# Shaping a minibinder against a Brix domain protein

The target is a probable Brix domain-containing ribosomal biogenesis protein from Methanobrevibacter, possibly a single domain of it. The starting design is a helical minibinder of 65 residues, and it has no well-defined way of sitting on the target. All structures and binding outcomes here come from prediction, not from measurement.

Target sequence: MLISTSRKPSQKTRKFCKNLAHSTGSTSVNRGKMNMRELLLKALELDEFNLAVVNELKGNPSKITFYSNKGEVLLVILIGASLEFEKLNIAPSKLKIVSHVKKLDVLSEILDIELADKAEDNYILISSDDDLVAKINFINKFGDKTNFQINVKKILEGTHE

Starting design: QEEFEELVRELAEFYGLNEKEEEEMKAFIEEALEAAEANFSDKSRLSIILEAADEFMDRLEDERQ

Predicted starting complex, target first:
């Protein structure tokens, strides 16, 4: 997947995209002045089939829109994220997703990462929460939860089904 | 139409738009929908709405700077 941003992103948003790229085996690129068509062409040039655009609110990464290679919206989530960056120790080629939130199972297809019922290490955990739609945690290749967490506050209604 | 109005309202709330800015964004999105129809676009209505909203916000933020 290719990851980019709105124009003129904050440093917090740039760090988030770098973390997201490293933790999912995706590629992050600077938006620059590219429009959506140019971003989709960039994704094709880099052999990426899907595009994520991260928008910010008051300098914080706050929305992710996932697009197909044709520019179709696949998913839109409103988020809060940990902004601490650490060495993640993730092996991208061996990632799995363990999902307990059915509406987010589509992330397997978007990210091209296999869904699994269980994993011991090196996986993305999508769990339910009382105050959130979901939490997304990243478990490293040693089985330890990293400090990188994405809180899913809302899925925009026009993005499922 | 109800789904469109609700989505515009949710986007306006997310971006913290005032009533004037919300109406401007809605009009911008409506123009994008009309242009897509006129060009026989195969993009979904939702894709057009969200791309247009993002473009509107990029332009609005440029004007505020």
């Amino acid at each position: 997947m290719l990851i980019s941003t709105s124009r003129k992103p904050s440093q917090k948003t740039r760090k988030f995209c770098k973390n997201l790229a490293h933790s999912t085996g995706s590629t992050s690129v600077n938006r620059g002045k590219m429009n959506m068509r140019e971003l989709l062409l960039k994704a094709l040039e880099l052999d990426e089939f899907n595009l994520a655009v991260v928008n910010e609110l008051k300098g914080n990464p706050s929305k992710i829109t996932f697009y197909s290679n044709k520019g179709e919206v696949l998913l839109v989530i409103l988020i809060g994220a940990s902004l601490e960056f650490e060495k993640l120790n993730i092996a991208p080629s061996k990632l799995k997703i363990v999902s307990h939130v059915k509406k987010l199972d589509v992330l397997s297809e978007i990210l091209d990462i296999e869904l699994a019922d269980k994993a011991e290490d090196n996986y993305i955990l999508i769990s339910s929460d009382d105050d959130l739609v979901a939490k997304i945690n990243f478990i490293n290749k040693f089985g330890d939860k990293t400090n990188f967490q994405i809180n899913v506050k809302k899925i925009l209604e026009g993005t499922h089904e | 139409q109800e789904e469109f109005e609700e989505l515009v309202r949710e986007l306006a709330e997310f971006y913290g738009l005032n009533e004037k800015e919300e109406e401007e964004m809605k009009a911008f999105i409506e123009e994008a929908l009309e242009a897509a129809e006129a060009n026989f676009s195969d993009k979904s209505r939702l894709s057009i709405i969200l791309e247009a909203a993002d473009e509107f916000m990029d332009r609005l933020e440029d004007e505020r700077q």

Each design carries one mutation of the template, meaning the best design so far. The starting design is the first template.

## Positions on helices 1 and 3

D58S replaces an aspartate in the binder's helix 3 with a small, neutral serine. With the binder's position unsettled, Asp58 has no assignable partner. If this mutation is made, the template is predicted to be matched as a binder, so it stays. The variant is equally hard to place, and no contact can be read from it.

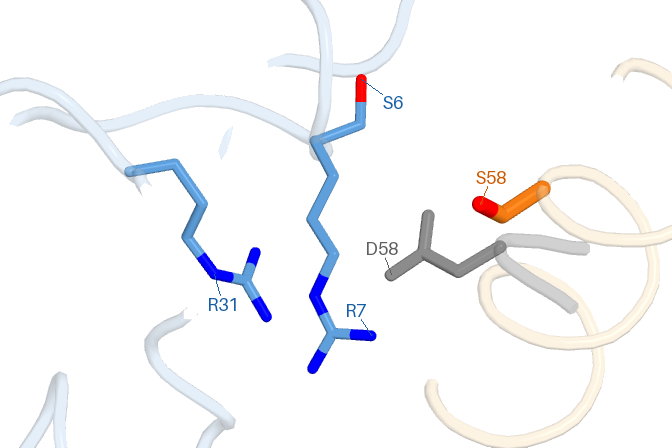
D58S near target Ser6, Arg7 and Arg31, with the old side chain in gray, the new one in orange and target residues in blue. Each close-up shows one of several predicted models, with close polar atoms joined by dashes; the text follows the consensus of the predictions, so the two can differ.

D54W puts a bulky tryptophan one turn earlier in helix 3, in place of another aspartate with no defined partner. The variant is predicted to bind less tightly than the template and is set aside. It still finds no reliable position, so contacts cannot explain the loss.

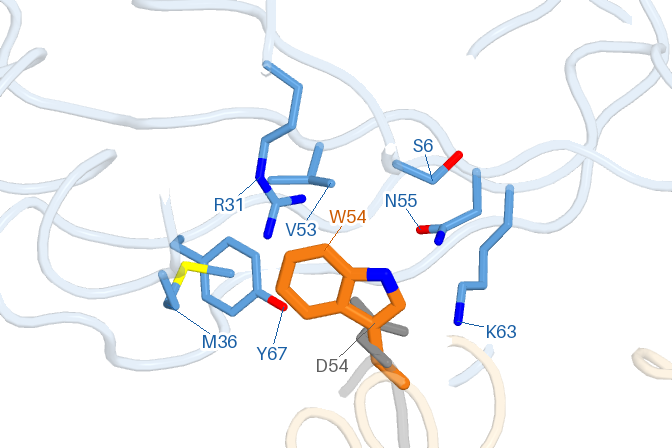
D54W with nearby target residues, including Val53, Asn55 and Lys63.

F14L exchanges an aromatic ring in helix 1 for a smaller, branched side chain. Phe14 likewise has no contacts that can be trusted at this stage. Built from the template, this design is the weaker binder in the prediction and is dropped. Its placement remains uncertain, which leaves the cause open.

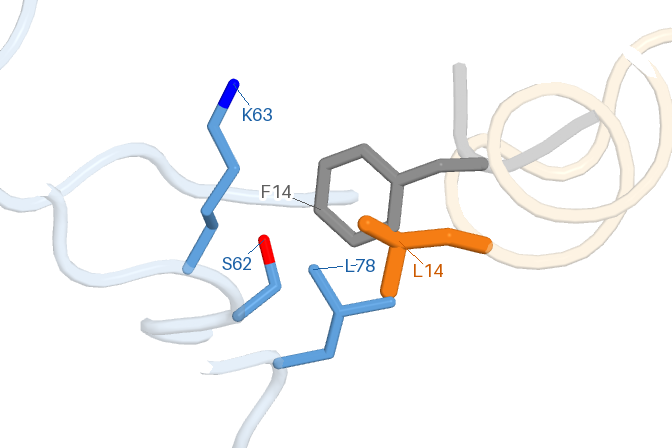
F14L beside target Ser62, Lys63 and Leu78.

S47Y introduces a phenol ring early in helix 3, where the small Ser47 has no established contact. With this mutation, the template is predicted to be outperformed by a wide margin, and the variant takes its place. The binder now settles on the target, with Tyr47 lying against Met36 and Leu40 of a target helix, Tyr67 of a strand and Gly71 of a loop. A broad ring can cover this largely nonpolar patch as serine cannot, and it probably anchors the whole binder.

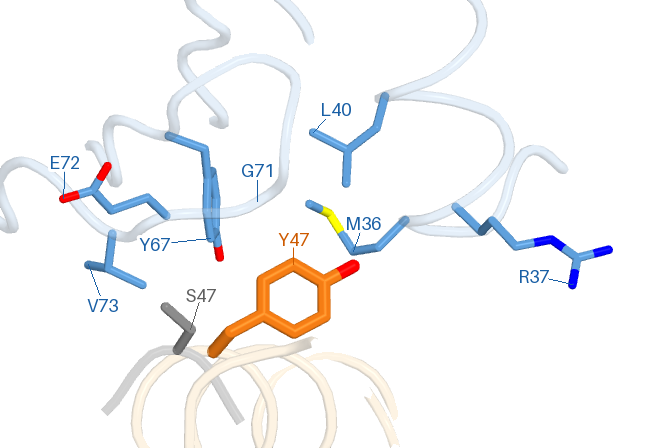
S47Y among target Met36, Leu40, Tyr67, Gly71 and their neighbors.

E6R reverses a charge near the start of helix 1, where Glu6 makes no lasting contact with the target. The variant is predicted to bind more tightly and becomes the template. Arg6 forms a salt bridge with target Glu157, and the binder's Leu46 now rests against that same glutamate. The likely gain is that a side chain repelled by Glu157 gives way to one long and positive enough to pair with it.

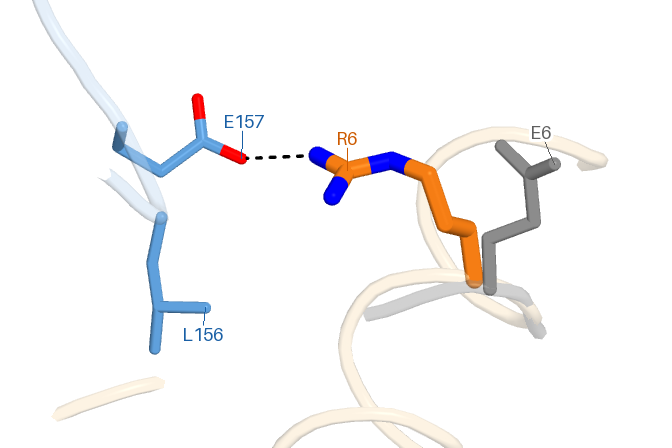
E6R next to target Leu156 and Glu157.

## The middle and end of helix 3

L50K places a positive charge where the binder's Leu50 packs against target Val73. This design is predicted to be a far weaker binder than the template and is discarded. The binder no longer holds a definite position. Lysine's charged tip needs water or a polar partner, so forcing it into a hydrophobic contact one turn from Tyr47 plausibly disrupts the anchoring region.

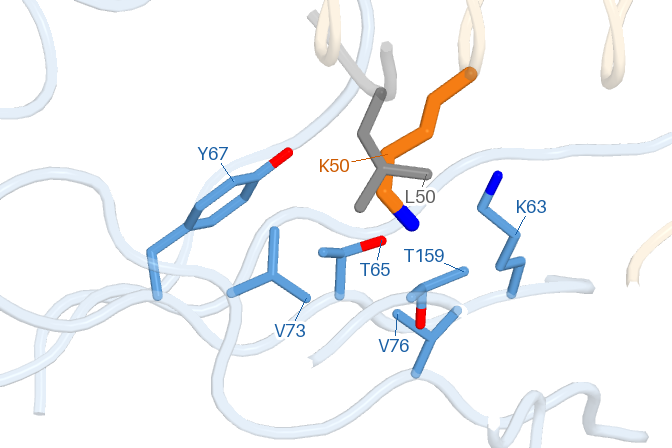
L50K with target residues including Thr65, Tyr67, Val73 and Val76.

D54A removes the carboxylate of Asp54, which in the current template forms a salt bridge with target Lys63. If this mutation is made, the template is expected to remain much the better binder, and it is kept. Again the binder's placement becomes uncertain. Neither alanine nor the earlier tryptophan can pair with a lysine, which suggests that the negative charge matters here, although the tryptophan design had no defined interface to judge by.

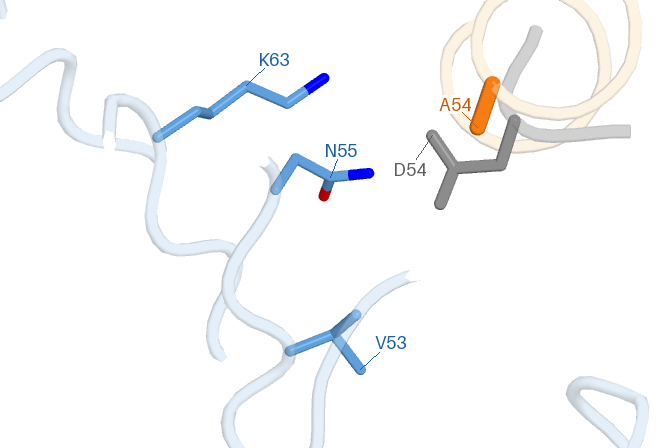
D54A near target Val53, Asn55 and Lys63.

D58E lengthens an acidic side chain by one methylene group. The binder's Asp58 now lies against target Arg7 and forms a salt bridge with it. The variant is predicted to bind about as tightly as the template, which is retained. Glu58 keeps the salt bridge, so the arginine's flexible side chain seems able to meet an acid of either length.

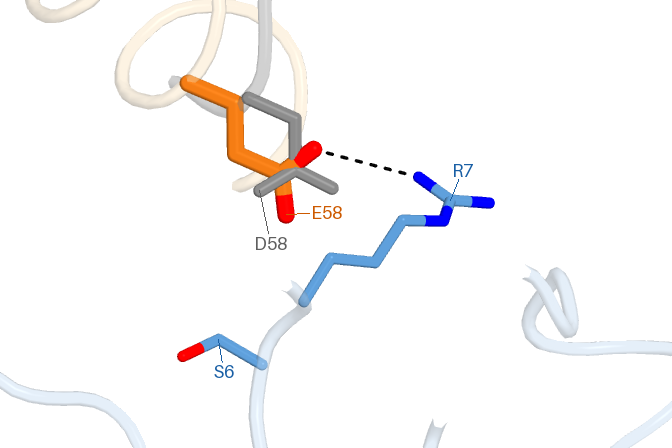
D58E beside target Ser6 and Arg7.

## Helix 1 and the flanking contacts

F14Y adds a hydroxyl to the binder's Phe14, whose ring sits among target Leu57, Ser62, Lys63 and Leu78. Toward the target, this design is predicted to be much the weaker binder, and it is not kept. Tyr14 still touches Ser62 and Leu78 but loses Leu57 and Lys63, and the distant bridge from binder Asp58 to target Arg7 disappears. The site appears to suit phenylalanine closely: tyrosine may add a polar tip that is hard to accommodate, while the earlier leucine offers less surface.

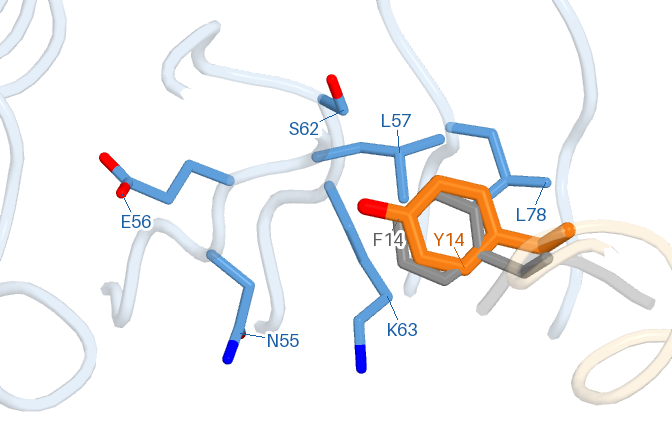
F14Y among target Leu57, Ser62, Lys63, Leu78 and neighboring residues.

R6Q substitutes a neutral amide for the arginine that pairs with target Glu157. With this mutation made, the template is predicted to stay the better binder and is retained. Gln6 finds no steady partner. Since both glutamate and glutamine fall short of arginine, the benefit probably comes from positive charge and reach, beyond simply removing an acid.

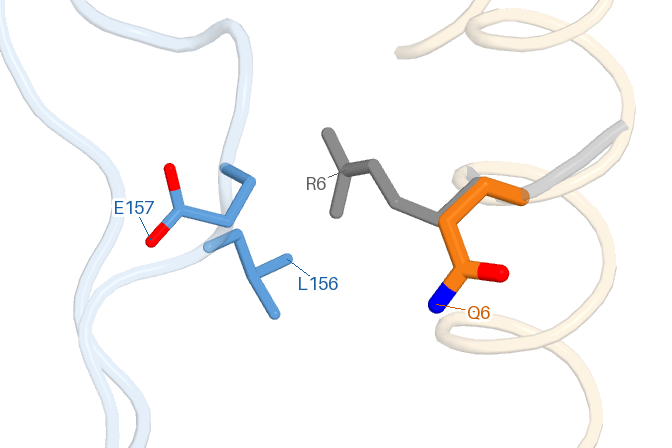
R6Q next to target Leu156 and Glu157.

K43Q changes a residue in the binder loop before helix 3, where Lys43 leans on target Gly71. The variant is expected to bind about as tightly as the template, so the lysine stays. Gln43 makes a hydrogen bond to the backbone of target Lys70 instead. One peripheral contact apparently substitutes for another, and a new hydrogen bond need not be a gain when water can make one too.

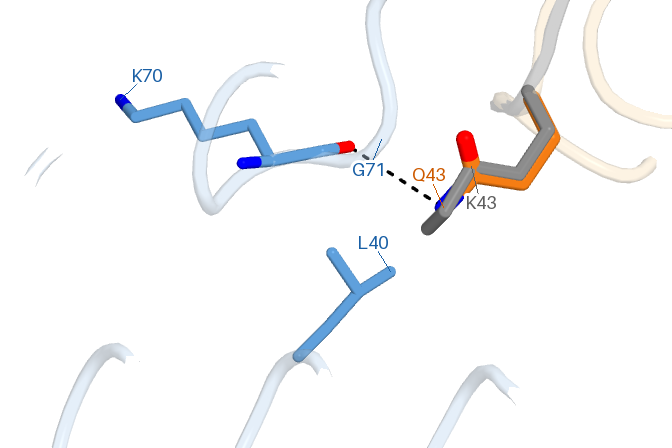
K43Q near target Leu40, Lys70 and Gly71.

D58A cuts back to a methyl group the aspartate that packs and pairs with target Arg7. This design is computed to be a far weaker binder than the template and is set aside. Ala58 has no persistent contact with the target. Alongside the tolerated glutamate, this suggests that an acidic group is useful here. The neutral result with serine says little against that, because it came before the binder had a settled position.

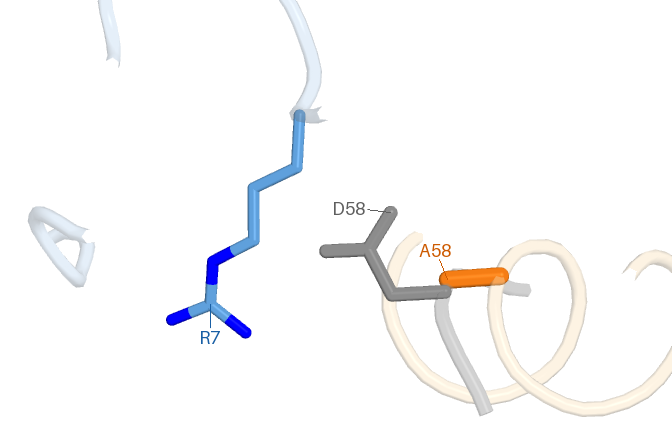
D58A beside target Arg7.

E10W puts tryptophan in helix 1 in place of Glu10, which forms a salt bridge with target Lys154 and packs against Leu156. If this mutation is made, the template is predicted to remain the better binder by far, and it stands. Trp10 does reach hydrophobic target residues, Val76, Leu78 and Leu156, and the binder's Leu7 also meets Leu156. However, the Lys154 bridge is gone, and binder Arg6 and Leu46 both lose target Glu157. The large ring probably shifts this edge of the interface, costing more than its packing returns.

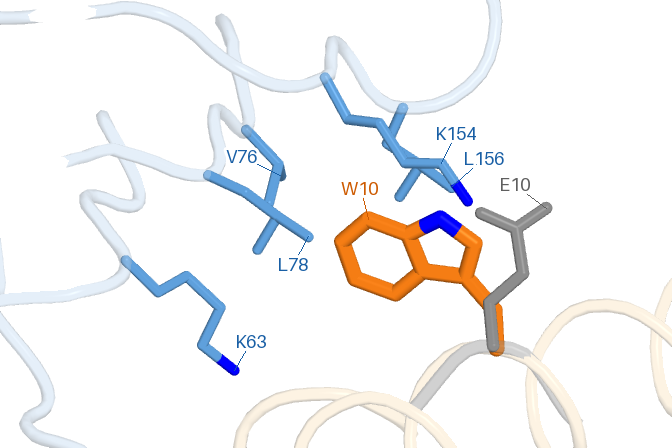
E10W with target residues including Val76, Leu78, Lys154 and Leu156.

L46M swaps branched leucine for the longer, more flexible methionine at the start of helix 3. Leu46 contacts target Val73 and Glu157. The variant is predicted to bind less tightly than the template and is dropped. Met46 touches the same residues, but the binder's Arg6 loses its bridge to Glu157. Leucine may help hold that glutamate where the arginine can reach it.

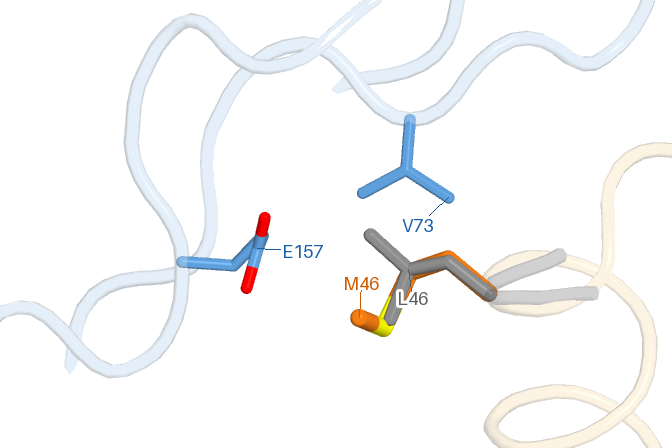
L46M with target Val73 and Glu157.

L11I moves a side-chain branch closer to the backbone of helix 1, where Leu11 only grazes target Leu156. In the prediction, this design is neither stronger nor weaker, and the template is unchanged. Ile11 makes no regular contact with the target, so the original touch seems to contribute little in this template.

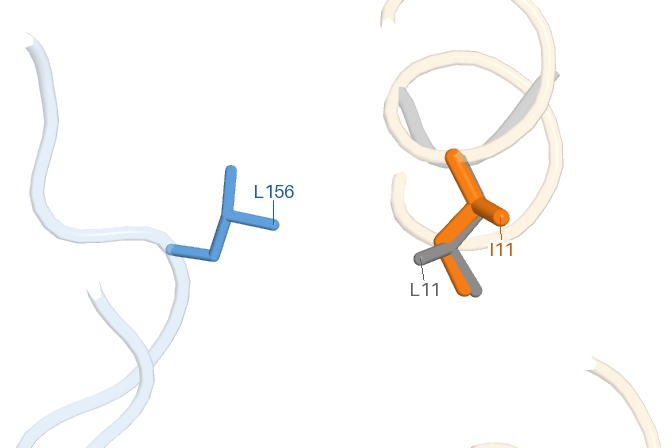
L11I near target Leu156.

## Helix 3 around Tyr47

E51V replaces the binder's Glu51, which packs against target Met36, with a compact hydrophobic residue. With this mutation, the template is predicted to be outperformed, and the variant succeeds it. Val51 keeps the Met36 contact, and the binder's Tyr15 gains one with target Leu57, while binder Glu55 and Asp58 both lose their bridges to target Arg7. Valine is probably a better neighbor for methionine than a charged carboxylate is. The result also shows that pairing with Arg7 is dispensable in this setting, so that pairing may not fully explain the cost of D58A.

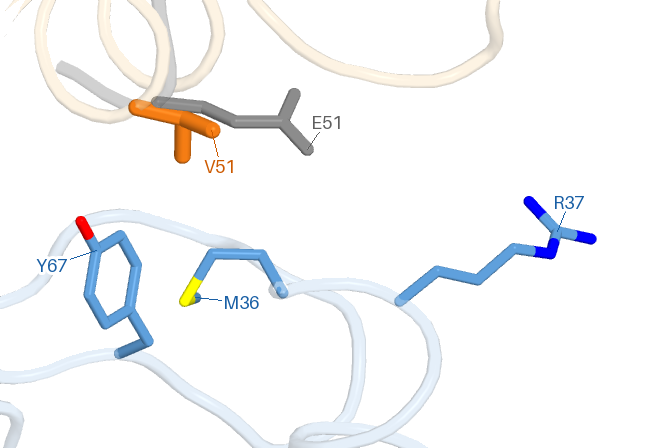
E51V beside target Met36, Arg37 and Tyr67.

Y47N puts a short amide in place of the ring that lies on target Met36, Leu40, Tyr67 and Gly71. The variant is predicted to bind far less tightly than the template and is discarded. As with serine at this position, the binder has no dependable placement. Both small polar residues fare poorly, supporting the inference that the ring's broad packing surface is what counts.

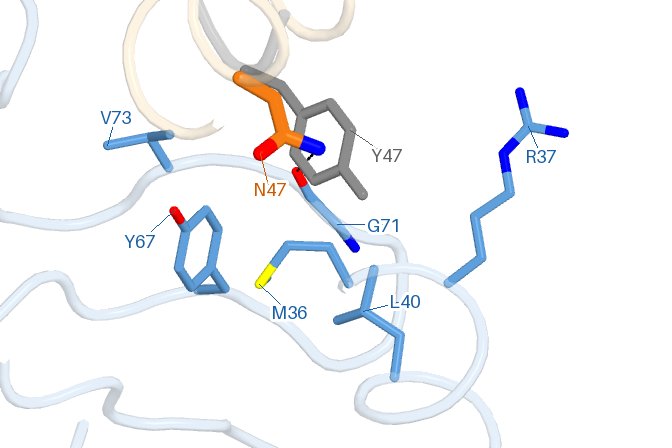
Y47N among target Met36, Leu40, Tyr67, Gly71 and their neighbors.

R45S removes a long, positive side chain from helix 3, where Arg45 has no consistent contact with the target. This design is predicted to be neither the stronger nor the weaker binder, so Arg45 remains. Ser45 makes no such contact either, as fits a position outside the interface.

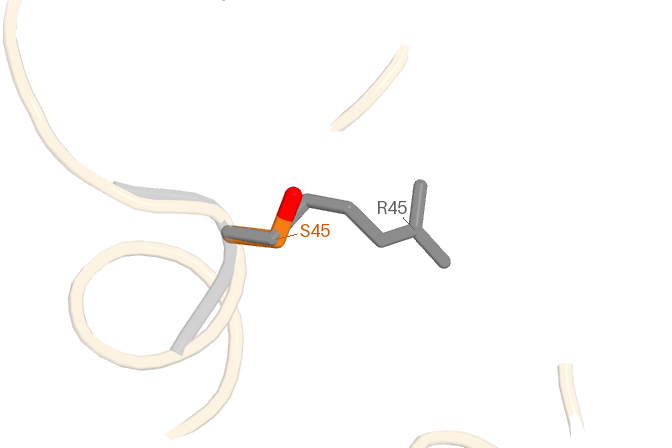
R45S, with no target residue close enough to be drawn.

M57L exchanges methionine for leucine later in helix 3, where Met57 has no stable contact with the target. If this mutation is made, the template is expected to be outperformed, and the variant is carried forward. The binder's Leu57 does not engage the target either, but contacts shift elsewhere. Binder Arg6 gains a hydrogen bond to the backbone of target Leu156, and binder Leu11 packs against Lys63 and Leu156. Meanwhile Phe14 loses its contact with target Lys63, Tyr15 its hydrogen bond to that lysine, and binder Asp62 its bridge to target Lys8. Leucine may adjust how the binder's helices pack together, though the contacts alone do not establish why the trade is favorable.

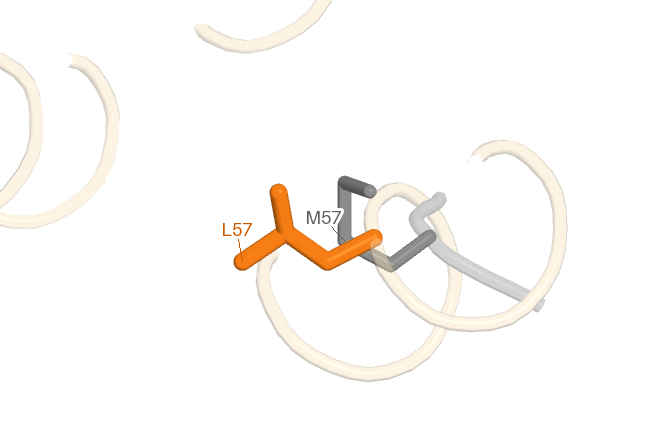
M57L, with no target residue near enough to appear.

## The assembled interface

The best design overall combines S47Y, E6R, E51V and M57L. It is predicted to bind far better than the starting design, with a confidently modelled interface formed by helices 1 and 3.

Final design: QEEFERLVRELAEFYGLNEKEEEEMKAFIEEALEAAEANFSDKSRLYIILVAADEFLDRLEDERQ

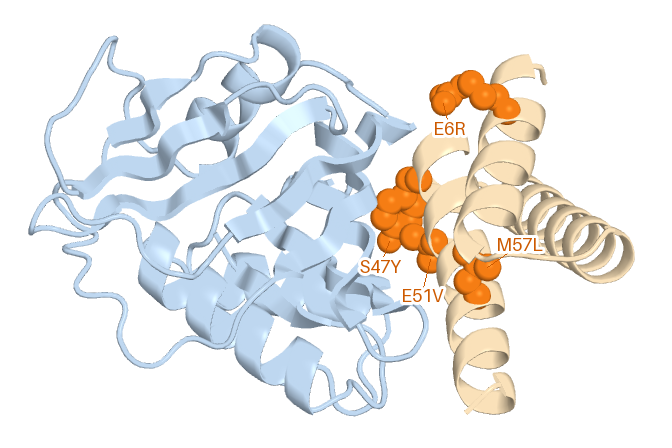
The whole final complex, with the target in pale blue, the binder in pale orange and side chains that differ from the start as orange spheres.

## What this target favors

Above all, the predictions favor a large aromatic side chain at binder position 47, where tyrosine covers target Met36, Leu40, Tyr67 and Gly71. Around it they favor nonpolar residues: Val51 against Met36, Leu50 against Val73, and Leu46 against Val73 and Glu157. On helix 1, phenylalanine is the preferred residue tried at position 14, fitting against target Leu57, Ser62 and Leu78. Leucine is favored over methionine at binder position 57, apparently for indirect reasons.

The predictions also favor complementary charges around this packing: binder Arg6 for target Glu157, Glu10 for Lys154 and Asp54 for Lys63. Position 58 does well with an acid, although in the final design Asp58 hydrogen-bonds to target Asn55 instead of pairing with Arg7. Positions 11, 43 and 45 tolerate the substitutions tried.

The changes to avoid, on these predictions, are a small polar residue at 47, lysine at 50, methionine at 46, tyrosine or leucine at 14, tryptophan at 10, alanine at 58, and loss of the charge at 6 or 54. Added bulk is no guarantee of improvement, since a side chain can gain contacts of its own while its neighbors lose theirs.